# Fitting a nanobody to the strands of a metallophosphoesterase

A surface built from β-strands poses a chemical problem: much of its backbone is already hydrogen bonded, and any polar group that a binder buries needs compensation for the water it loses. The target here is a metallophosphoesterase from Mesorhizobium, and the binder is a nanobody.

Target sequence: MFFKPPVPATEYDVDTDCYSWDWGGLHLVQTHRFAGDTGHGAVSSLPWLKQDLATYAADGRPVILFQHYGWDTFSVERWDPAKRTYDDDGAGAPHWWSEADRQAMLAALKGYNVIAIFHGHQHEVPLIYKSDGLDLFKPKAAYMGGFALVRVTGDGMDVVLGEAAGDRGGVKFTSAFSKSLSL

Starting nanobody: QVQLQESGGGLVQAGGSLRLSCAVSGSGITSLFDDWYRQAPGKQRELVASLLLDETPRYADSVKGRFTITRDNAKNTVYLQMNSLKPEDTAVYYCHAIVFVELDTITVGSYWGQGTQVTVSS

Predicted complex (target, then binder):
């Protein structure tokens, strides 16, 4: 569970259930699996995302995105271009994202001050990594007790990834990241 | 129950050095982010240095190369080593921490010390 929103959403798209909100000078965006997903009859949210960023983030304010798929090996290597499907379970589920989907999203983000993307998908191993100039954060899955603590100030962003240590352990912190921000 | 106690401030000549300490006390605590701030008379409080749990440091431009932030986990104490001090470094220095507390409940809180005066004479 990420959290119950502490403020009402600034923008909500009824066709895609994507939404965004402002908090403390940040613009935060939830795109579910990924922006542009048409799997299982979903309506693409790429037009909504472009409009949302143009409306709320054109001033250069920091943007944080939340989505399910990432640019990590598990998200990108499960697509089989020869079969034009994902190789998981033999079912060929098309909901993991392709190179074309990833490039469309990178294009939509170009020119905005995206300081972090938080994502899931791979459950067990927390990751902090960089791809295509983006800083990416994948906590351990929430149902396995994973979470992230994030502090953004006028001087920078700090991230700590943590997890519950099972039924009888407390909480442990596994990874940390810090960078300066130009605000 | 979480308390931060600064020490090590005082009067020093320009070019001199001081080491500030901030002892963090409390049961079941882990400091996630540790910071030093300073406030000169008539000015806003400004960040001087930050230290993450993994000991990655970050510094204000005005102190880079002169100040070093460190932590002794065994003592739950954060240090600010201040070298090549200038009169412009004169301020009240505050330690600050974001502290994870695991007792009967789990909380994450922001805690401040009372401050220690640093005066650098010319």
């Amino acid at each position: 569970m990420f959290f119950k929103p502490p403020v009402p959403a600034t923008e909500y798209d009824v066709d895609t259930d994507c939404y965004s909100w402002d908090w403390g000078g940040l613009h935060l965006v939830q795109t579910h699996r990924f922006a542009g997903d048409t799997g299982h009859g979903a309506v693409s949210s790429l037009p909504w995302l472009k409009q949302d960023l143009a409306t709320y983030a054109a001033d250069g304010r920091p943007v944080i995105l939340f989505q399910h798929y990432g640019w990590d090996t598990f998200s990108v290597e499960r697509w089989d271009p020869a079969k034009r499907t994902y190789d998981d379970d033999g079912a060929g589920a098309p909901h993991w994202w392709s190179e074309a989907d990833r490039q469309a999203m990178l294009a939509a983000l170009k020119g905005y001050n995206v300081i972090a993307i938080f994502h899931g998908h791979q459950h067990e191993v927390p990751l902090i990594y960089k791809s295509d100039g983006l800083d990416l954060f994948k906590p351990k899955a929430a149902y396995m007790g994973g979470f992230a603590l994030v502090r953004v100030t006028g001087d920078g962003m700090d991230v700590v990834l943590g997890e519950a240590a099972g039924d009888r352990g407390g909480v442990k912190f596994t990874s940390a990241f810090s960078k300066s921000l130009s605000l | 129950q979480v308390q931060l106690q600064e020490s090590g401030g005082g009067l020093v000549q320009a070019g001199g050095s001081l080491r500030l300490s901030c002892a963090v006390s409390g049961s079941g605590i882990t400091s996630l982010f540790d910071d030093w701030y300073r406030q000169a008379p008539g000015k806003q409080r400004e960040l001087v240095a930050s230290l993450l749990l993994d000991e990655t440091p970050r510094y204000a431009d005005s102190v880079k190369g002169r100040f070093t932030i460190t932590r002794d986990n065994a003592k739950n104490t954060v240090y600010l080593q201040m070298n090549s001090l200038k009169p412009e470094d004169t301020a009240v220095y505050y330690c600050h921490a974001i502290v994870f507390v695991e007792l009967d409940t789990i909380t994450v809180g922001s805690y401040w010390g009372q401050g220690t005066q640093v005066t650098v004479s010319s």

All structures and binding outcomes below are computed predictions, not laboratory measurements. Numbering runs sequentially along each chain, without an antibody scheme. Every replacement is made in the binder, starting from the best design so far, called the baseline.

## CDR2 and CDR3

The first variant combines Leu52Ile in CDR2 with Leu103Ser and Ile106Leu in CDR3. The starting design has no reliable placement, so the old contacts are unknown. Carrying these replacements, the binder is predicted to attach far more firmly, and the variant becomes the baseline. Ile52 rests against target Asp158, Ala176 and Ser178, Leu106 grazes target Val171, and Ser103 makes no lasting contact. Position 52 is a plausible source of the gain, but the three effects cannot be separated.

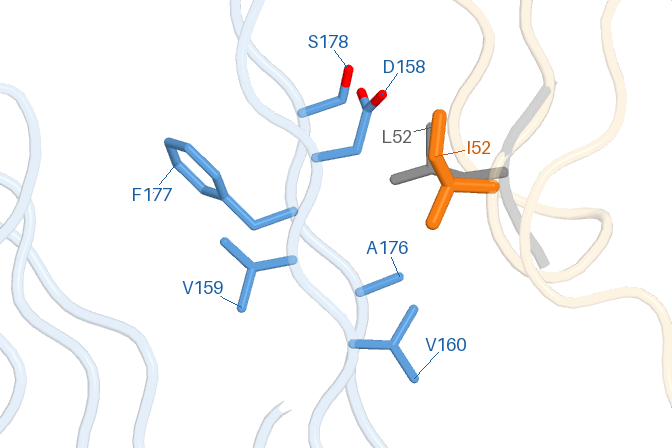
Leu52Ile near target Asp158, Ala176 and Ser178, with the old side chain gray, the new one orange and target residues blue. The close-ups each come from a single predicted structure, whose polar contacts are dashed; the text goes by what most predictions agree on, which may be fewer bonds.

Ile52Arg puts a long, charged side chain in place of that isoleucine beside target Asp158, Ala176 and Ser178. It seems to diminish predicted affinity greatly. The binder loses its defined placement, suggesting that arginine fits poorly here despite the nearby acid.

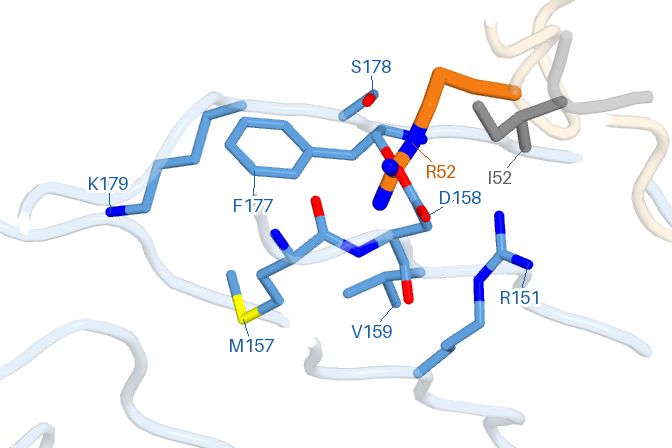
Ile52Arg laid onto the earlier pose, near target Arg151, Asp158 and Ser178.

Phe100Val shrinks a CDR3 residue that lies against target Val171 and Phe173. It is a predicted loss for binding. Valine reaches only Phe173, and although binder Leu32, Leu106 and Val108 gain contacts, CDR2 loses some. The ring's reach probably helps seat the binder.

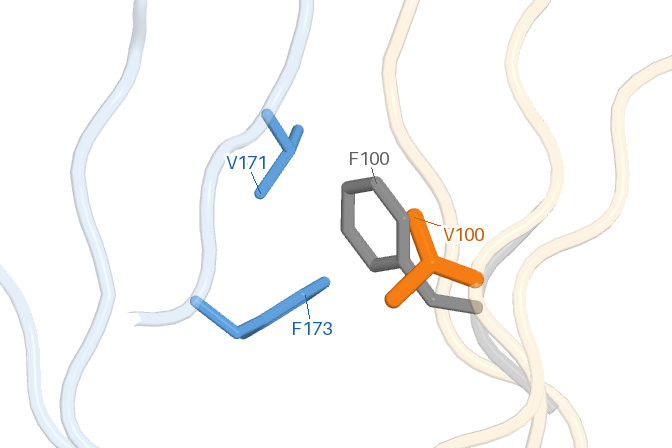
Phe100Val beside target Val171 and Phe173.

Asp104Leu removes a CDR3 charge that has no steady partner on the target. What it produces in the model is essentially unaltered binding. Leucine finds no partner either, and Asp104 stays.

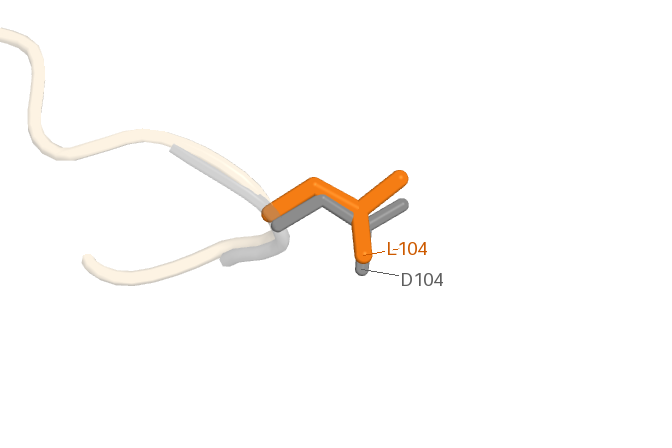
Asp104Leu, with no target residue close enough to draw.

## CDR1 and CDR2

Phe33Leu replaces a CDR1 ring that lies across target Arg151, Asp158 and Val160. Of the baseline and this variant, the better predicted binder is the baseline. Leucine touches both charged residues but misses Val160. Binder Ser50 gains a hydrogen bond to target Arg151, which apparently cannot repay the lost nonpolar packing.

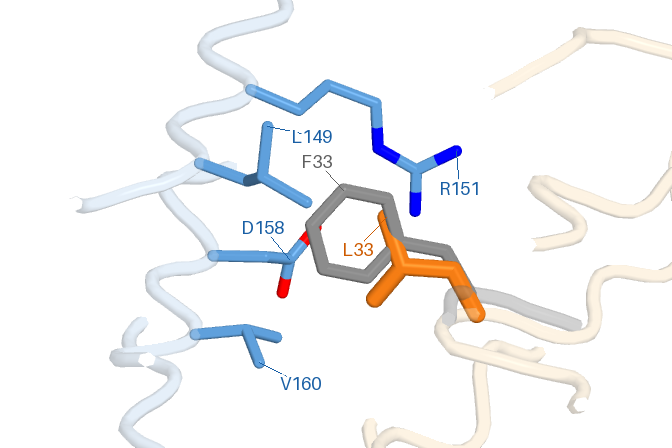
Phe33Leu among target Leu149, Arg151, Asp158 and Val160.

Thr30Phe enlarges a CDR1 residue touching target Phe173. Put simply, it is expected to make the binder stick less tightly. The new ring touches the same residue and no other, so the contacts do not explain the loss.

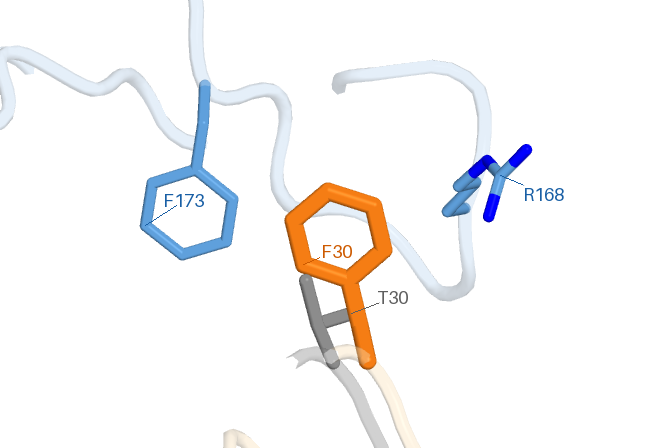
Thr30Phe near target Arg168 and Phe173.

Thr56Ile changes a CDR2 residue resting on target Ser178. With it, the binder is predicted to attach more firmly, and the variant becomes the baseline. Ile56 lies against target Ala176 and Phe177, while binder Ile52 gives up its contact with that alanine. Isoleucine keeps threonine's β-branching without the hydroxyl, which probably suits these nonpolar neighbors.

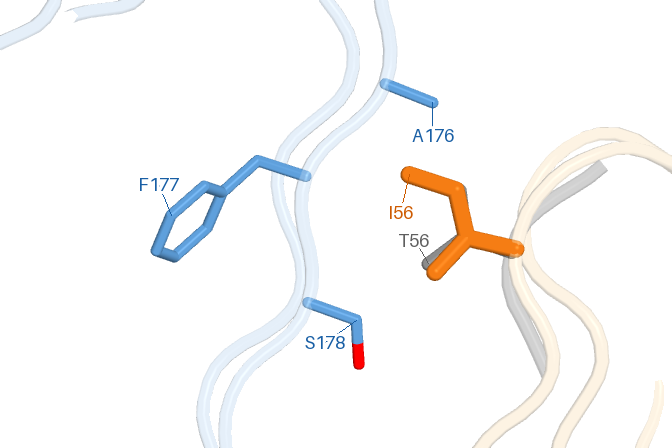
Thr56Ile beside target Ala176, Phe177 and Ser178.

Phe33Asp exchanges the ring over target Arg151, Asp158 and Val160 for a short acid. It seems to diminish computed affinity sharply, and no dependable pose remains. Aspartate could pair with the arginine, but it probably sacrifices more packing than leucine does and repels target Asp158.

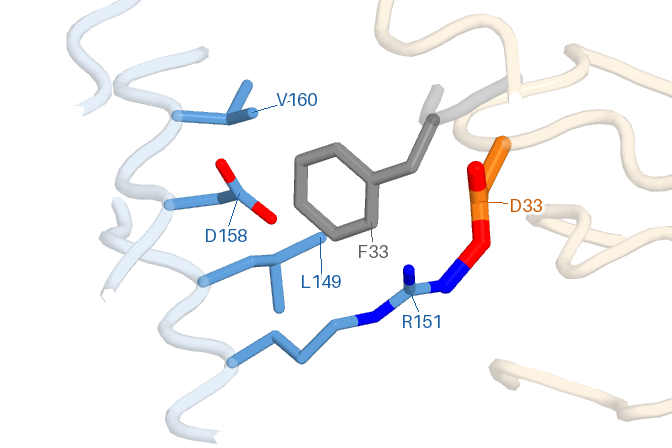
Phe33Asp with target Leu149, Arg151, Asp158 and Val160.

## The charged patch and the surrounding loops

Leu32Asp, Asp35Tyr and Arg58Gln come together. In the baseline, Leu32 touches target Phe173, and Asp35 forms a salt bridge with target Arg151. Arg58, though close to that arginine, pairs with target Asp158, hydrogen bonds to target Ser178 and the Asp155 backbone, and lies along target Lys179 and Ser180. The combination is a large predicted loss for binding. The binder has no settled position, plausibly because two salt bridges vanish while a charge arrives beside an aromatic ring.

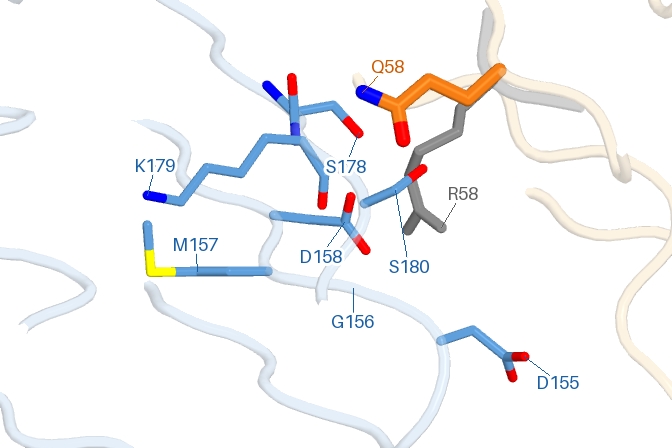
Arg58Gln laid onto the earlier pose, near target Asp155, Asp158 and Ser178.

Ser50Asp adds an acid where CDR2 only brushes target Arg151. What it produces is much weaker predicted binding. Asp50 does form a salt bridge with that arginine, but it also sits close to target Asp158. Repulsion and the cost of burying a charge probably outweigh the new pairing, so a charge must be judged against all its neighbors.

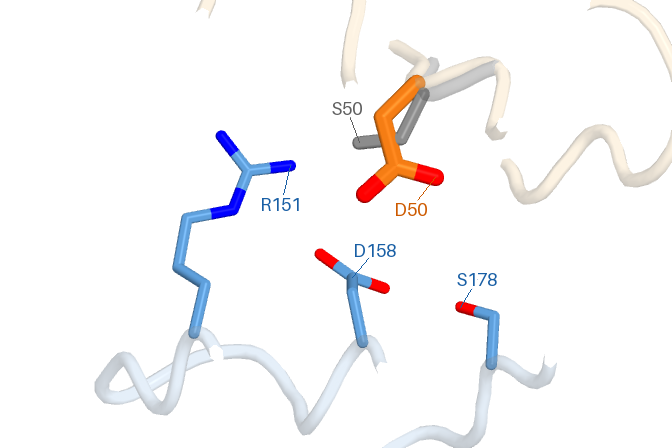
Ser50Asp near target Arg151, Asp158 and Ser178.

Asp104Leu recurs on the Ile56 baseline, where the aspartate still has no stable contact. Of the two designs, neither is the clearly better predicted binder. Leucine also stays clear of the target and is not kept.

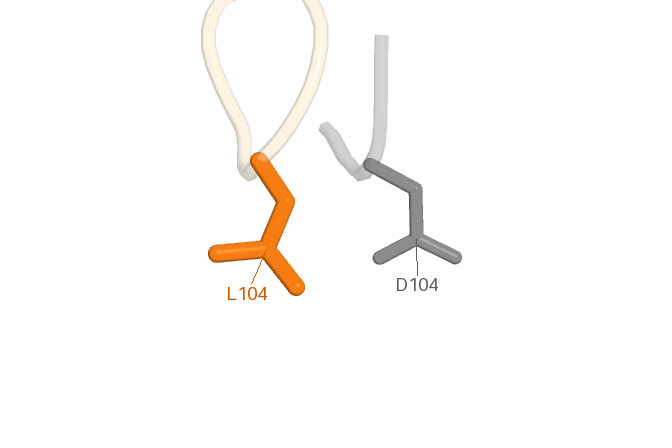
Asp104Leu, with no target residue in drawing range.

Ile56Ala, Phe100Val and Glu102Asn shorten three side chains. Ile56 contacts target Ala176 and Phe177, Phe100 contacts target Val171 and Phe173, and Glu102 skims target Gly170 and Val171. Put simply, the modelled binder sticks less tightly. Ala56 keeps both partners, Val100 again loses target Val171, and Asn102 has no steady contact. The result agrees with Phe100Val alone, though the other replacements may contribute.

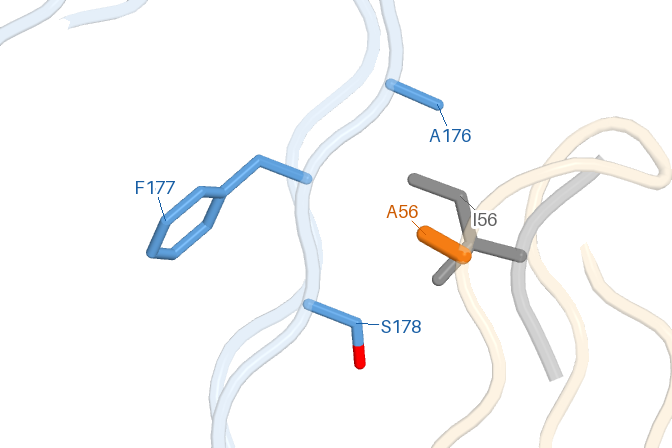
Ile56Ala beside target Ala176, Phe177 and Ser178.

The next variant joins Asp35Ser, Leu53Ala and Phe100Tyr. Asp35 pairs with target Arg151, Leu53 nestles among target Val160, Phe173 and Ala176, and Phe100 covers target Val171 and Phe173. Carrying all three replacements, the binder is expected to attach far less firmly. It cannot be placed reliably. Losing both a salt bridge and leucine's bulk is a likely cause, while tyrosine's own effect is unknown.

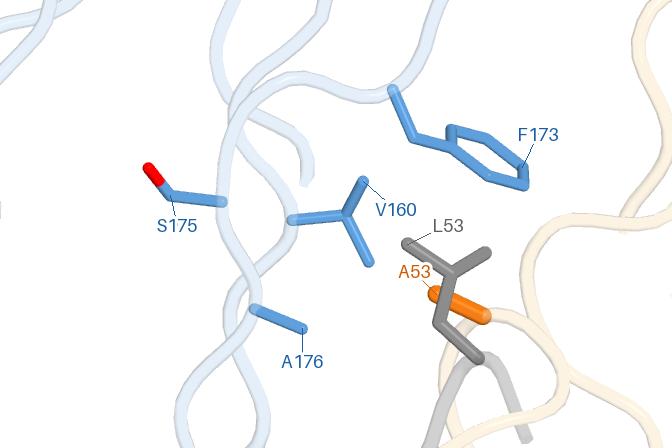
Leu53Ala among target Val160, Phe173 and Ala176.

Arg58Gln now appears alone, altering the residue that bonds to target Asp155, Asp158 and Ser178. It seems to diminish predicted affinity. Glutamine merely rests against Ser178, so the arginine's polar network appears worth the cost of its nearness to target Arg151. The loss is milder than with Leu32Asp and Asp35Tyr added, implying that at least one of those also does harm.

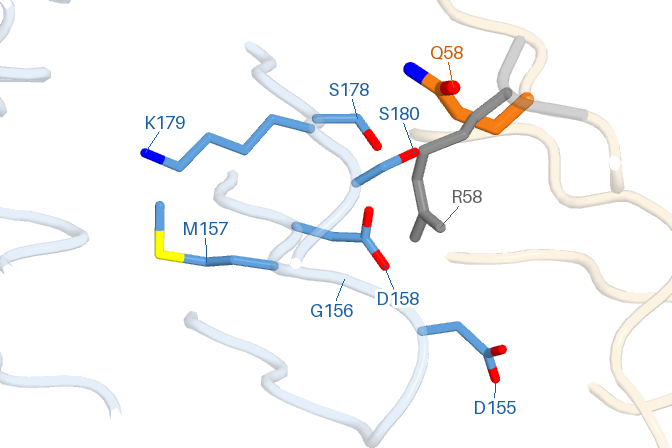
Arg58Gln near target Asp155, Asp158, Ser178 and Ser180.

## The aromatic patch and its margins

Thr30Ile, Glu55Arg and Phe100Trp alter one residue in each CDR. Thr30 touches target Phe173, Glu55 lightly meets target Ala176, and Phe100 lies on target Val171 and Phe173. The set is a predicted gain for binding and becomes the baseline.

Ile30 keeps its partner, Arg55 hydrogen bonds to the backbone of target Phe173 and Thr174, and Trp100 adds target Phe147 and Leu149 to the old ring's contacts. Tryptophan offers a broader nonpolar face, and arginine can donate hydrogen bonds to backbone carbonyls where glutamate cannot. Both probably help, but no variant isolates any of the three replacements.

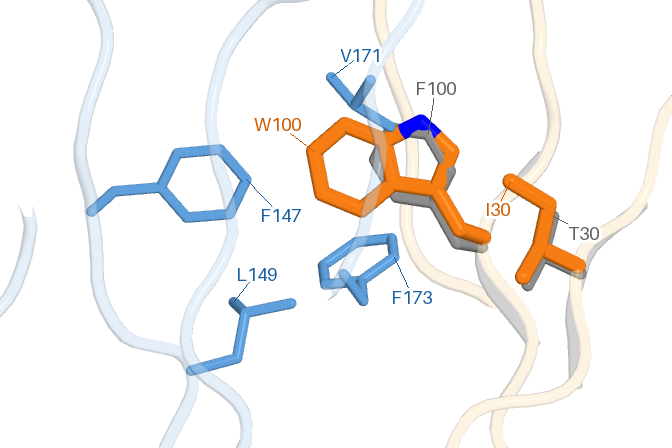
Phe100Trp and Thr30Ile with target Phe147, Leu149, Val171 and Phe173.

Asp104Leu is made on this baseline too, with the aspartate still lacking a target partner. What it produces is practically unaltered computed binding, and it is not adopted. Leucine again makes no lasting contact, suggesting that this position lies outside the interface.

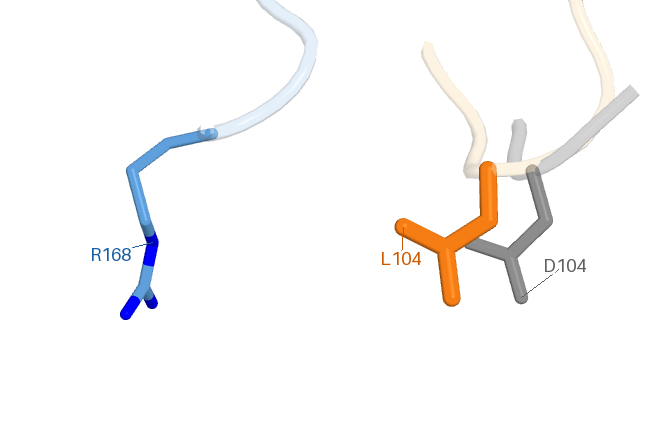
Asp104Leu with target Arg168.

Val108Leu lengthens a CDR3 residue with no consistent target contact. Between baseline and variant, the prediction favors neither. Leucine reaches target Leu149 and binder Ile52 regains target Ala176, but these contacts apparently add little, and Val108 stays.

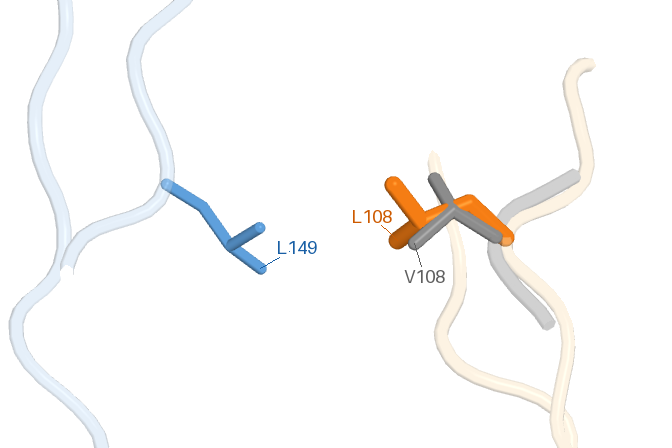
Val108Leu beside target Leu149.

## The whole interface

The best design carries Thr30Ile, Leu52Ile, Glu55Arg, Thr56Ile, Phe100Trp, Leu103Ser and Ile106Leu. It has a confidently modelled interface and is predicted to bind far better than the starting nanobody.

Its sequence: QVQLQESGGGLVQAGGSLRLSCAVSGSGIISLFDDWYRQAPGKQRELVASLILDRIPRYADSVKGRFTITRDNAKNTVYLQMNSLKPEDTAVYYCHAIVWVESDTLTVGSYWGQGTQVTVSS

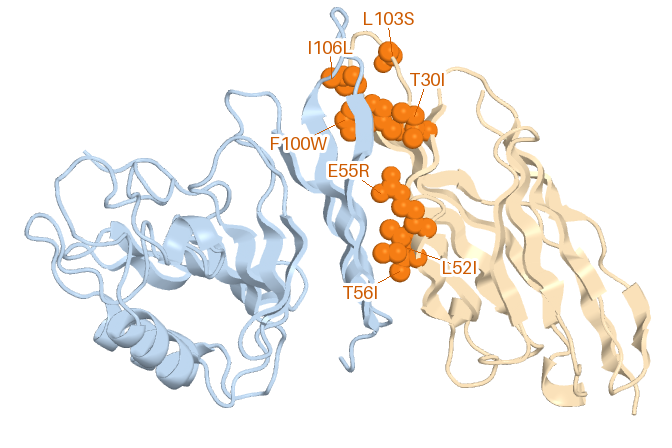
The whole complex, with the target pale blue, the binder pale orange and side chains that differ from the start as orange spheres.

The predictions favor a binder that covers the target's nonpolar strand residues. Binder Ile30, Leu32, Leu53 and Trp100 surround target Phe173, with the large ring at 100 extending to target Phe147, Leu149 and Val171. An aromatic side chain at binder position 33 reaches target Val160, while isoleucines at 52 and 56 suit the target strand from Ala176 to Ser178.

They also favor precisely placed charges: binder Asp35 against target Arg151, binder Arg58 against target Asp158, and possibly binder Arg55 along the target backbone. In the binder, they argue against acids at 33 or 50, arginine at 52, phenylalanine at 30, glutamine at 58, and smaller aliphatic side chains at 33 or 100. Leucine at 104 or 108 brings no expected benefit.